This site on a DUF3892 domain-containing protein from Micrococcales posed a mixed chemical problem. Tryptophans and aliphatic side chains offered a greasy surface, while the strands, loop and helix around them carried several acidic groups. A binder had to cover the nonpolar part without stranding those charges away from water.

The target sequence: MGTKMSIEITHVRYGSTRKTEDEIVRYKWHSNETSESGENDKSSLVAWVEDDGKAYVGSGSGRSQVGVVKPSNAQAYLRTYADGQWNNNLLSLPTF

The starting nanobody: DVQLVESGGGLVQPGGSLRLSCAASGRTSSINTMGWFRQAPGKEREFIGAINWSGDAIYYALSEYGRFTISRDNSKNTLYLQMNSLRPEDTAVYYCAASTERSKLFRPRFDYWGQGTLVTVSS

Folding the sequences together gives this model.
Amino acid sequence: MGTKMSIEITHVRYGSTRKTEDEIVRYKWHSNETSESGENDKSSLVAWVEDDGKAYVGSGSGRSQVGVVKPSNAQAYLRTYADGQWNNNLLSLPTF
Amino acid sequence: DVQLVESGGGLVQPGGSLRLSCAASGRTSSINTMGWFRQAPGKEREFIGAINWSGDAIYYALSEYGRFTISRDNSKNTLYLQMNSLRPEDTAVYYCAASTERSKLFRPRFDYWGQGTLVTVSS
Repeated sequence: MGTKMSIEITHVRYGSTRKTEDEIVRYKWHSNETSESGENDKSSLVAWVEDDGKAYVGSGSGRSQVGVVKPSNAQAYLRTYADGQWNNNLLSLPTF
Repeated sequence: DVQLVESGGGLVQPGGSLRLSCAASGRTSSINTMGWFRQAPGKEREFIGAINWSGDAIYYALSEYGRFTISRDNSKNTLYLQMNSLRPEDTAVYYCAASTERSKLFRPRFDYWGQGTLVTVSS
């Protein structure tokens, strides 16, 4: 099969009191194709998205895709984007 | 090789709770993921959830209502399944499974299986 499965990220956990994308350390998600759900740390989910995993915040035509931001001097992290522009839709998700 | 032994099954009333245990023994250093499945009579085996042993844990919940919780005890190579608010349709044989593959995002293929423990939910 050449098509990768996709997920919706539903919850975030911050590793500090700062509510920014680079401070998110864990994620909850559910599959868009199956009944599976999971919870992953940042590094494992970053690796999956880098390997062409499709992740989103929201559903339908209004959803934002998740990409990897790679700062030159810091750990890679996840952020949403739409229309070629980064945005902040992960920060609107409930925490767990 | 790797041996898995489930325990804690039995008869429980609807609305009750039950905690299953799965003890791993043998070549346990090769285990990267453990999980739970169940199979009711006449049905296909159903995945409940799994945890990576390394701390980048992945779990999957069978129930949308959050009635089941998977946990582990690192010091005893033991996996647990806490089941609450049990219903007659939860009646099944519950199996522990293990894999030498690390769960990436979705579950790995499980190569080792326990004998199963029967859970019966009935008045």

Every structure and every effect on binding described here was computed, not measured. Numbering runs sequentially along each chain and does not follow an antibody scheme. Each design was built on, and compared with, the best one so far, called the incumbent.

## Design 1: W53A

The binder's W53, in CDR2, had no steady contact with the target. Per the model, cutting it back to alanine probably impaired recognition, and the starting design remained the incumbent. The variant could not be placed confidently on the target, so contacts did not explain the loss. A large side chain here may have helped shape the loop.

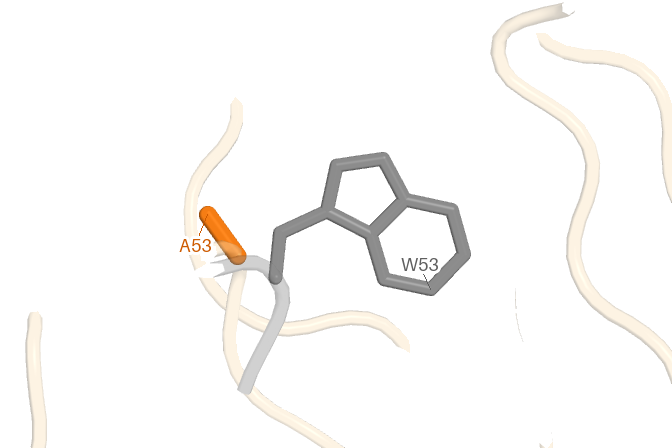
W53A, with the old side chain gray and the new one orange; target residues, blue in close-ups, are too distant to appear here. The close-ups each come from a single predicted structure, whose polar contacts are dashed; the text follows the consensus of the predictions, so the two can differ.

## Design 2: N52T

The neighboring CDR2 residue, N52, also lacked a lasting partner on the target. The predicted effect of N52T on binding was strongly favorable, and this design became the incumbent.

T52 made no steady contact either, but other binder residues gained some: F47 packed against target E36, I58 against target E39, and the G55 backbone hydrogen-bonded to target R26. The benefit was probably indirect, with the beta-branched threonine settling CDR2 against the target's strands.

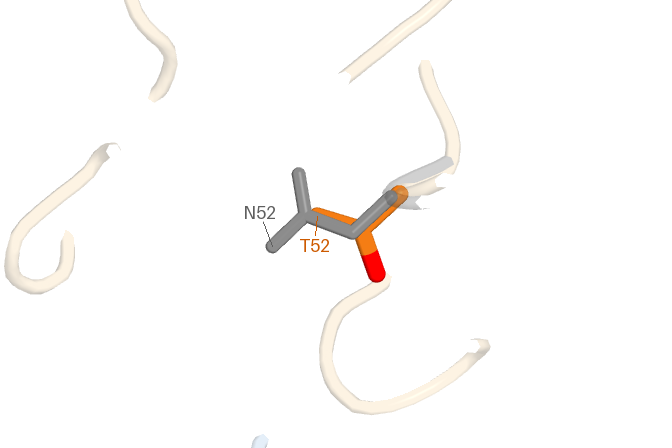
N52T, with no target residue near enough to draw.

## Design 3: F106Q

In CDR3, F106 lay against the target's M5, I7, W29 and W48. For F106Q, the predicted outcome was a large loss of affinity, and the change was dropped. No reliable bound arrangement emerged. A polar amide was presumably a poor substitute for a flat ring among these nonpolar side chains.

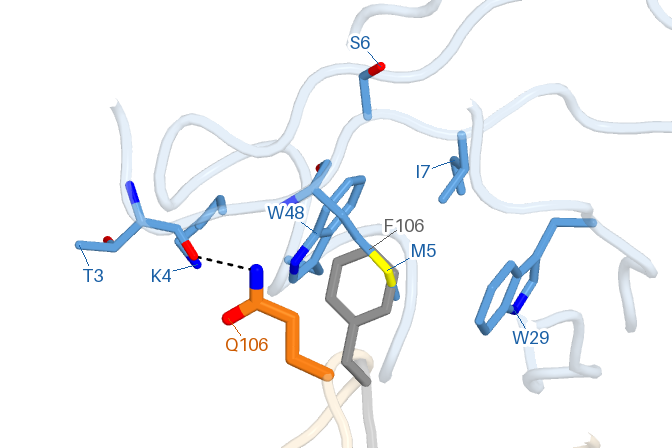
F106Q, shown with target residues including M5, I7, W29 and W48.

## Design 4: R107T

R107, in CDR3, rested against target E36 and formed a salt bridge with it. With threonine there, modelled binding was greatly diminished, so arginine stayed.

T107 still touched E36 and made a backbone hydrogen bond to it, and binder F106 now reached E36 too, but the salt bridge was gone. The binder also lost the contacts of F47 with target E36 and L105 with target N40, plus the backbone pairing of L62 with target S35. The charge pair likely helped hold the wider interface in register.

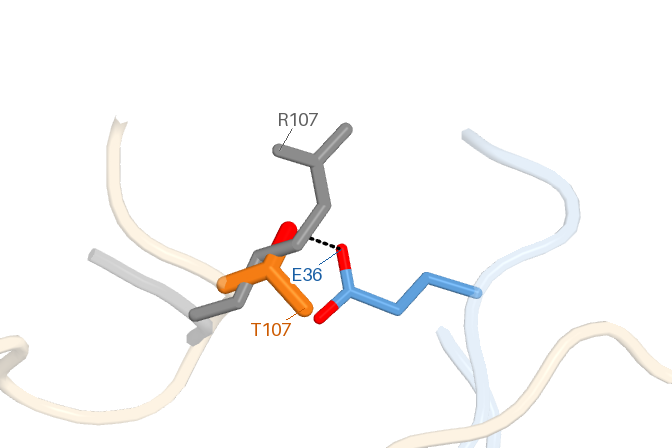
R107T beside target E36.

## Design 5: L105W

The CDR3 residue L105 nestled among target I7, W29, N40 and W48. Scoring L105W suggested much poorer binding, and leucine was kept.

W105 touched only target K4. In the altered pose, binder D56 gained a backbone hydrogen bond to target S44 and K104 leaned on target D51, while F47 and R107 stopped packing against target E36. The indole was probably too large for the space leucine had filled.

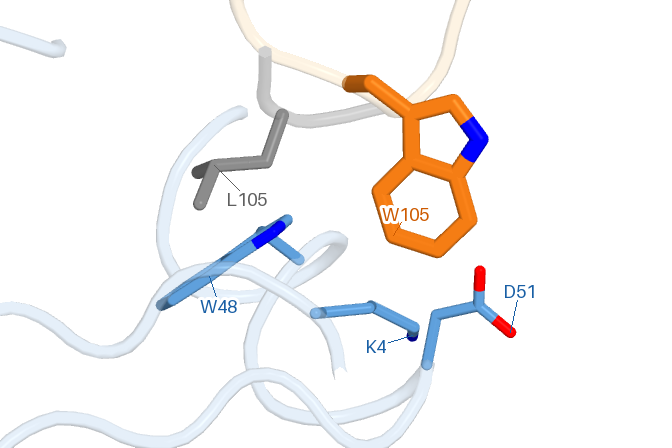
L105W with target K4, W48 and D51, the old binder laid onto the new pose.

## Design 6: W53R and S103P

Neither W53 in CDR2 nor S103 in CDR3 had a persistent target contact. Per the model, W53R and S103P together probably enhanced recognition, and both joined N52T in the incumbent.

The new side chains also stayed off the target. However, binder D56 now packed against target D41, and the close approach of their negative charges disappeared. Proline may have stiffened CDR3, or arginine may have offset the local negative charge, but neither change was tested alone and neither can take the credit.

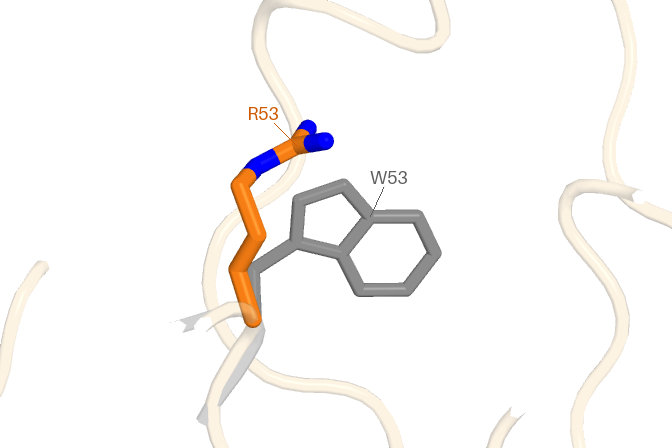
W53R, with no target residue close enough to be shown.

## Design 7: Y59R

Y59, in CDR2, packed against target W29. The computed effect of Y59R on binding was severely detrimental, and the incumbent stood.

R59 still reached W29, but binder Y60 came away from target S37 and G38, L105 lost target N40, and the charge of D56 again sat near that of target D41. Touching W29 was apparently not enough, and the tyrosine ring may also have positioned its neighbors.

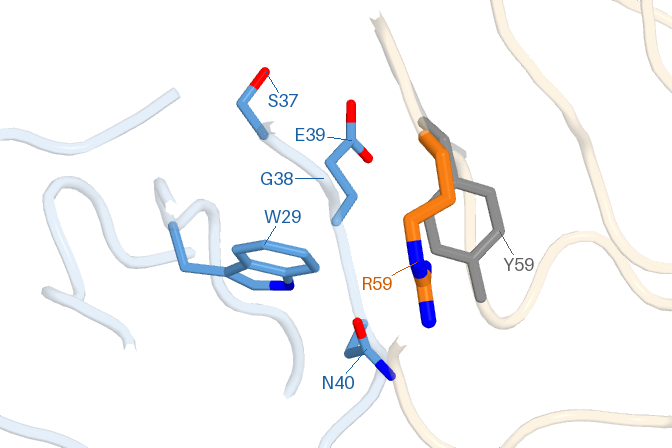
Y59R with target W29 and the stretch from S37 to N40.

## Design 8: K104H and L105F

In the incumbent's CDR3, K104 formed a salt bridge with target D51, and L105 contacted target I7, W29, N40 and W48. For K104H with L105F, the prediction was essentially no change in affinity, and the pair was not adopted.

H104 only grazed target S44, W48 and D51, whereas F105 kept all of leucine's partners and added target L45. Extra nonpolar contact may have paid for the lost salt bridge, although both changes could equally have been nearly neutral.

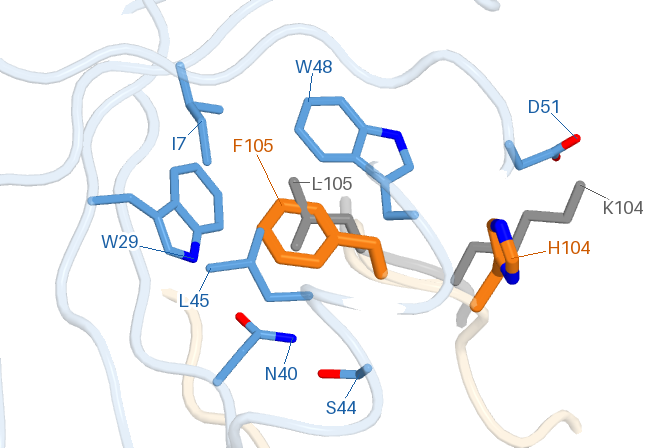
K104H and L105F among target I7, W29, N40, S44, L45, W48 and D51.

## Design 9: L105Y and F106Y

Between them, binder L105 and F106 covered target M5, I7, W29, N40 and W48. With both changed to tyrosine, predicted binding was sharply diminished, and neither change was kept. The model found no convincing pose. Burying hydroxyl groups without partners is costly and could explain this, but the blame could not be assigned to either position.

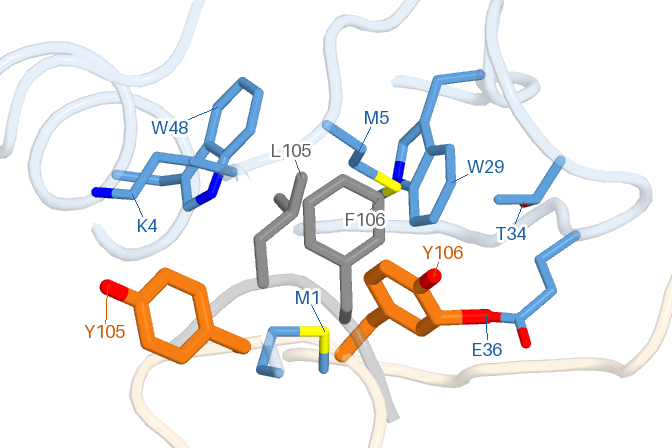
L105Y and F106Y, with target residues including M5, W29, E36 and W48.

## Design 10: Y59L

This change put leucine in place of the CDR2 tyrosine that lay against target W29. Scoring Y59L suggested poorer binding, so Y59 remained.

L59 retained the W29 contact. Binder D56 and K104 gained backbone hydrogen bonds to target S44 and N40, respectively, and K104 met target W48, but R107 no longer packed against target E36. Since arginine and leucine both reached W29 and both fell short, something particular to tyrosine, perhaps its flat ring, seemed to matter.

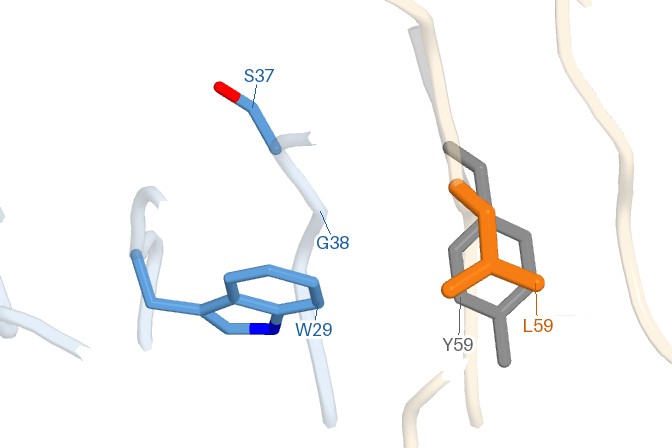
Y59L with target W29, S37 and G38.

## Design 11: A57S

A57, in CDR2, only brushed target R26, E39 and N40. Per the model, A57S probably impaired recognition, and alanine was retained.

S57 formed a hydrogen bond to N40, but the like charges of binder D56 and target D41 drew close again. That repulsion, together with the cost of stripping water from a hydroxyl, may have outweighed the new bond.

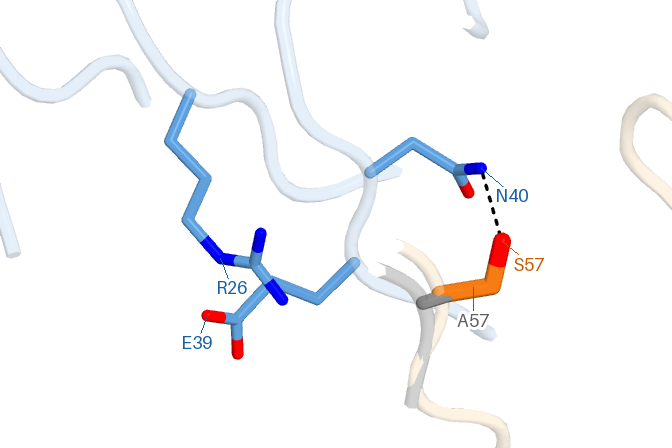
A57S with target R26, E39 and N40.

## Design 12: F106L

Here an aliphatic side chain replaced the CDR3 ring that contacted target M5, I7, W29 and W48. The modelled effect of F106L on binding was strongly detrimental, and it was discarded. No dependable pose was available to inspect. Hydrophobicity alone seemed insufficient, perhaps because branched leucine could not meet the target's tryptophans as a flat ring could.

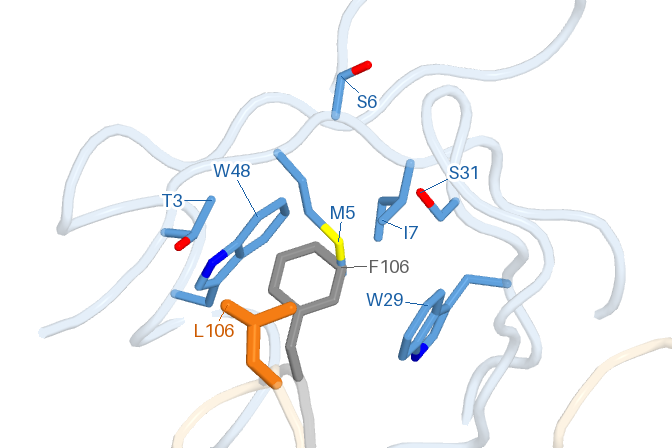
F106L, with target residues including M5, I7, W29, S31 and W48.

## Design 13: F106G

Glycine removed the same side chain altogether from its place against target M5, I7, W29 and W48. The predicted outcome was a loss of affinity, and the incumbent was unchanged.

G106 made only glancing contact with M5. Binder K104 gained packing against target W48 and D51 and a backbone hydrogen bond to target N40, while L105 lost its packing with N40 and R107 with target E36. Uncovering the nonpolar patch was the likely cost. The adjustment around K104 may explain why glycine fared less badly than glutamine or leucine.

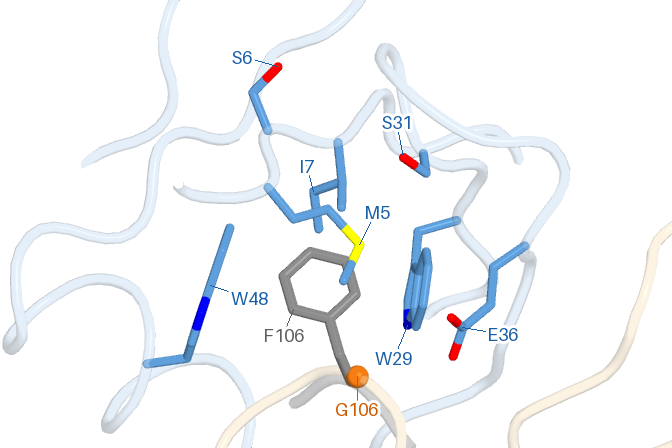
F106G, with target residues including M5, I7, W29, E36 and W48.

## Design 14: R107Y

The binder's R107 engaged target E36 through both packing and a salt bridge. In the R107Y mutant, computed binding was greatly diminished, so arginine was again retained. The variant had no trustworthy placement on the target. With both a small and a large neutral replacement faring badly, the positive charge was the likeliest missing ingredient.

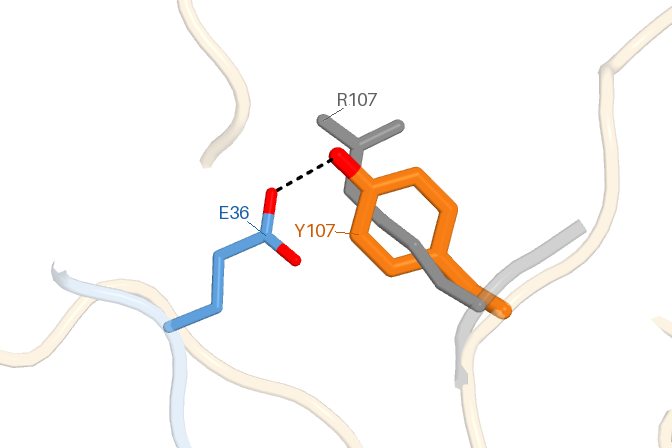
R107Y beside target E36.

## Design 15: F106W

This change enlarged the CDR3 ring that sat against target M5, I7, W29 and W48. Scoring F106W suggested roughly unchanged binding, and phenylalanine stayed in the incumbent.

W106 kept those partners and added target S31, while binder L105 lost touch with target N40. The patch appeared to accept a larger aromatic side chain at this position without rewarding it.

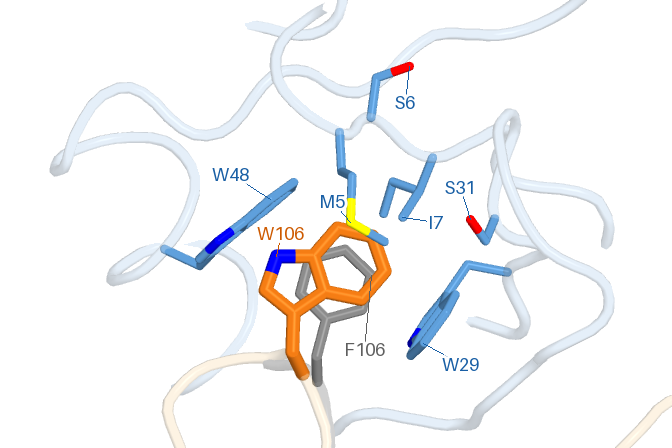
F106W with target M5, S6, I7, W29, S31 and W48.

## Design 16: D56Y

D56, in CDR2, packed against target D41 and shared a backbone-to-backbone hydrogen bond with it. Per the model, D56Y probably enhanced recognition, and this design became the incumbent.

Y56 preserved the backbone bond and laid its side chain against S44 in the target's helix. Binder L62 gained contact with target S37, and K104 gained contact with target A47 and a backbone hydrogen bond to target N40, although L105 lost N40. Removing an acid beside an acid while adding a packing surface plausibly accounted for the gain.

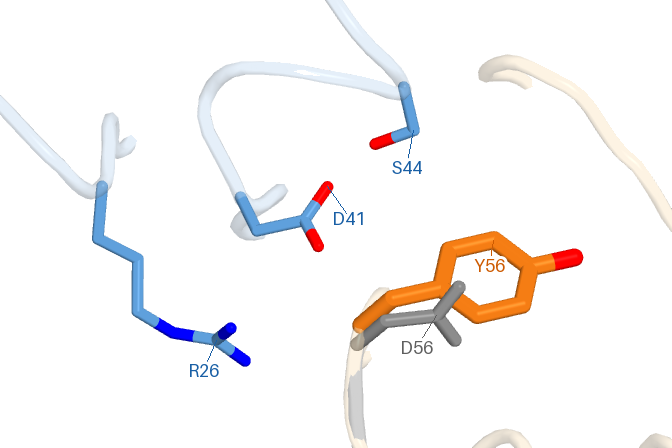
D56Y with target R26, D41 and S44.

## The resulting design

The best design carried N52T, W53R, D56Y and S103P. It was predicted to bind far better than the starting nanobody, and its interface was modelled with confidence.

Its sequence: DVQLVESGGGLVQPGGSLRLSCAASGRTSSINTMGWFRQAPGKEREFIGAITRSGYAIYYALSEYGRFTISRDNSKNTLYLQMNSLRPEDTAVYYCAASTERPKLFRPRFDYWGQGTLVTVSS

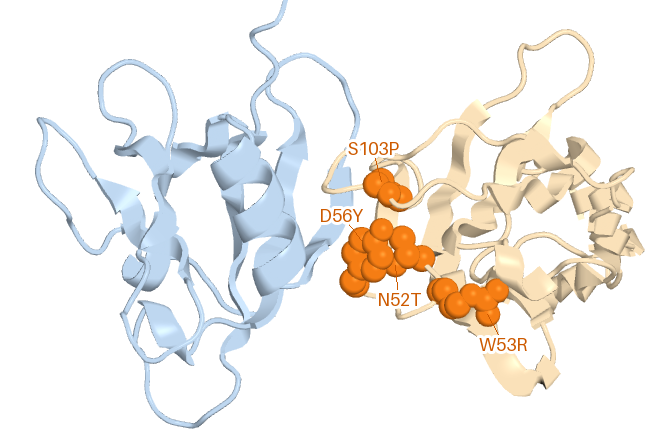
The whole final complex, with the target pale blue, the binder pale orange and the side chains that differ from the start as orange spheres.

## What the predictions favored

In CDR3, the predictions favored nonpolar side chains over the target's M5, I7, W29 and W48. Binder position 106 did best with phenylalanine or tryptophan, and position 105 with leucine, though phenylalanine was tolerated there alongside K104H. Positive charges flanked this pair: R107 met target E36 and tolerated neither replacement, while the need for K104's salt bridge to target D51 was less clear.

CDR2 and the adjoining framework supplied backbone pairing, with binder Y56, I58 and Y60 bonded to target D41, E39 and S37. Here the model preferred tyrosine at 56 and 59 and alanine at 57. It also favored changes away from direct contact, namely T52 and the combination of R53 with P103.

On these predictions, the things to avoid were a nonaromatic residue at 106, tryptophan at 105, tyrosines at both together, a neutral residue at 107, arginine or leucine at 59, serine at 57, alanine at 53, and an acidic side chain close to the target's D41.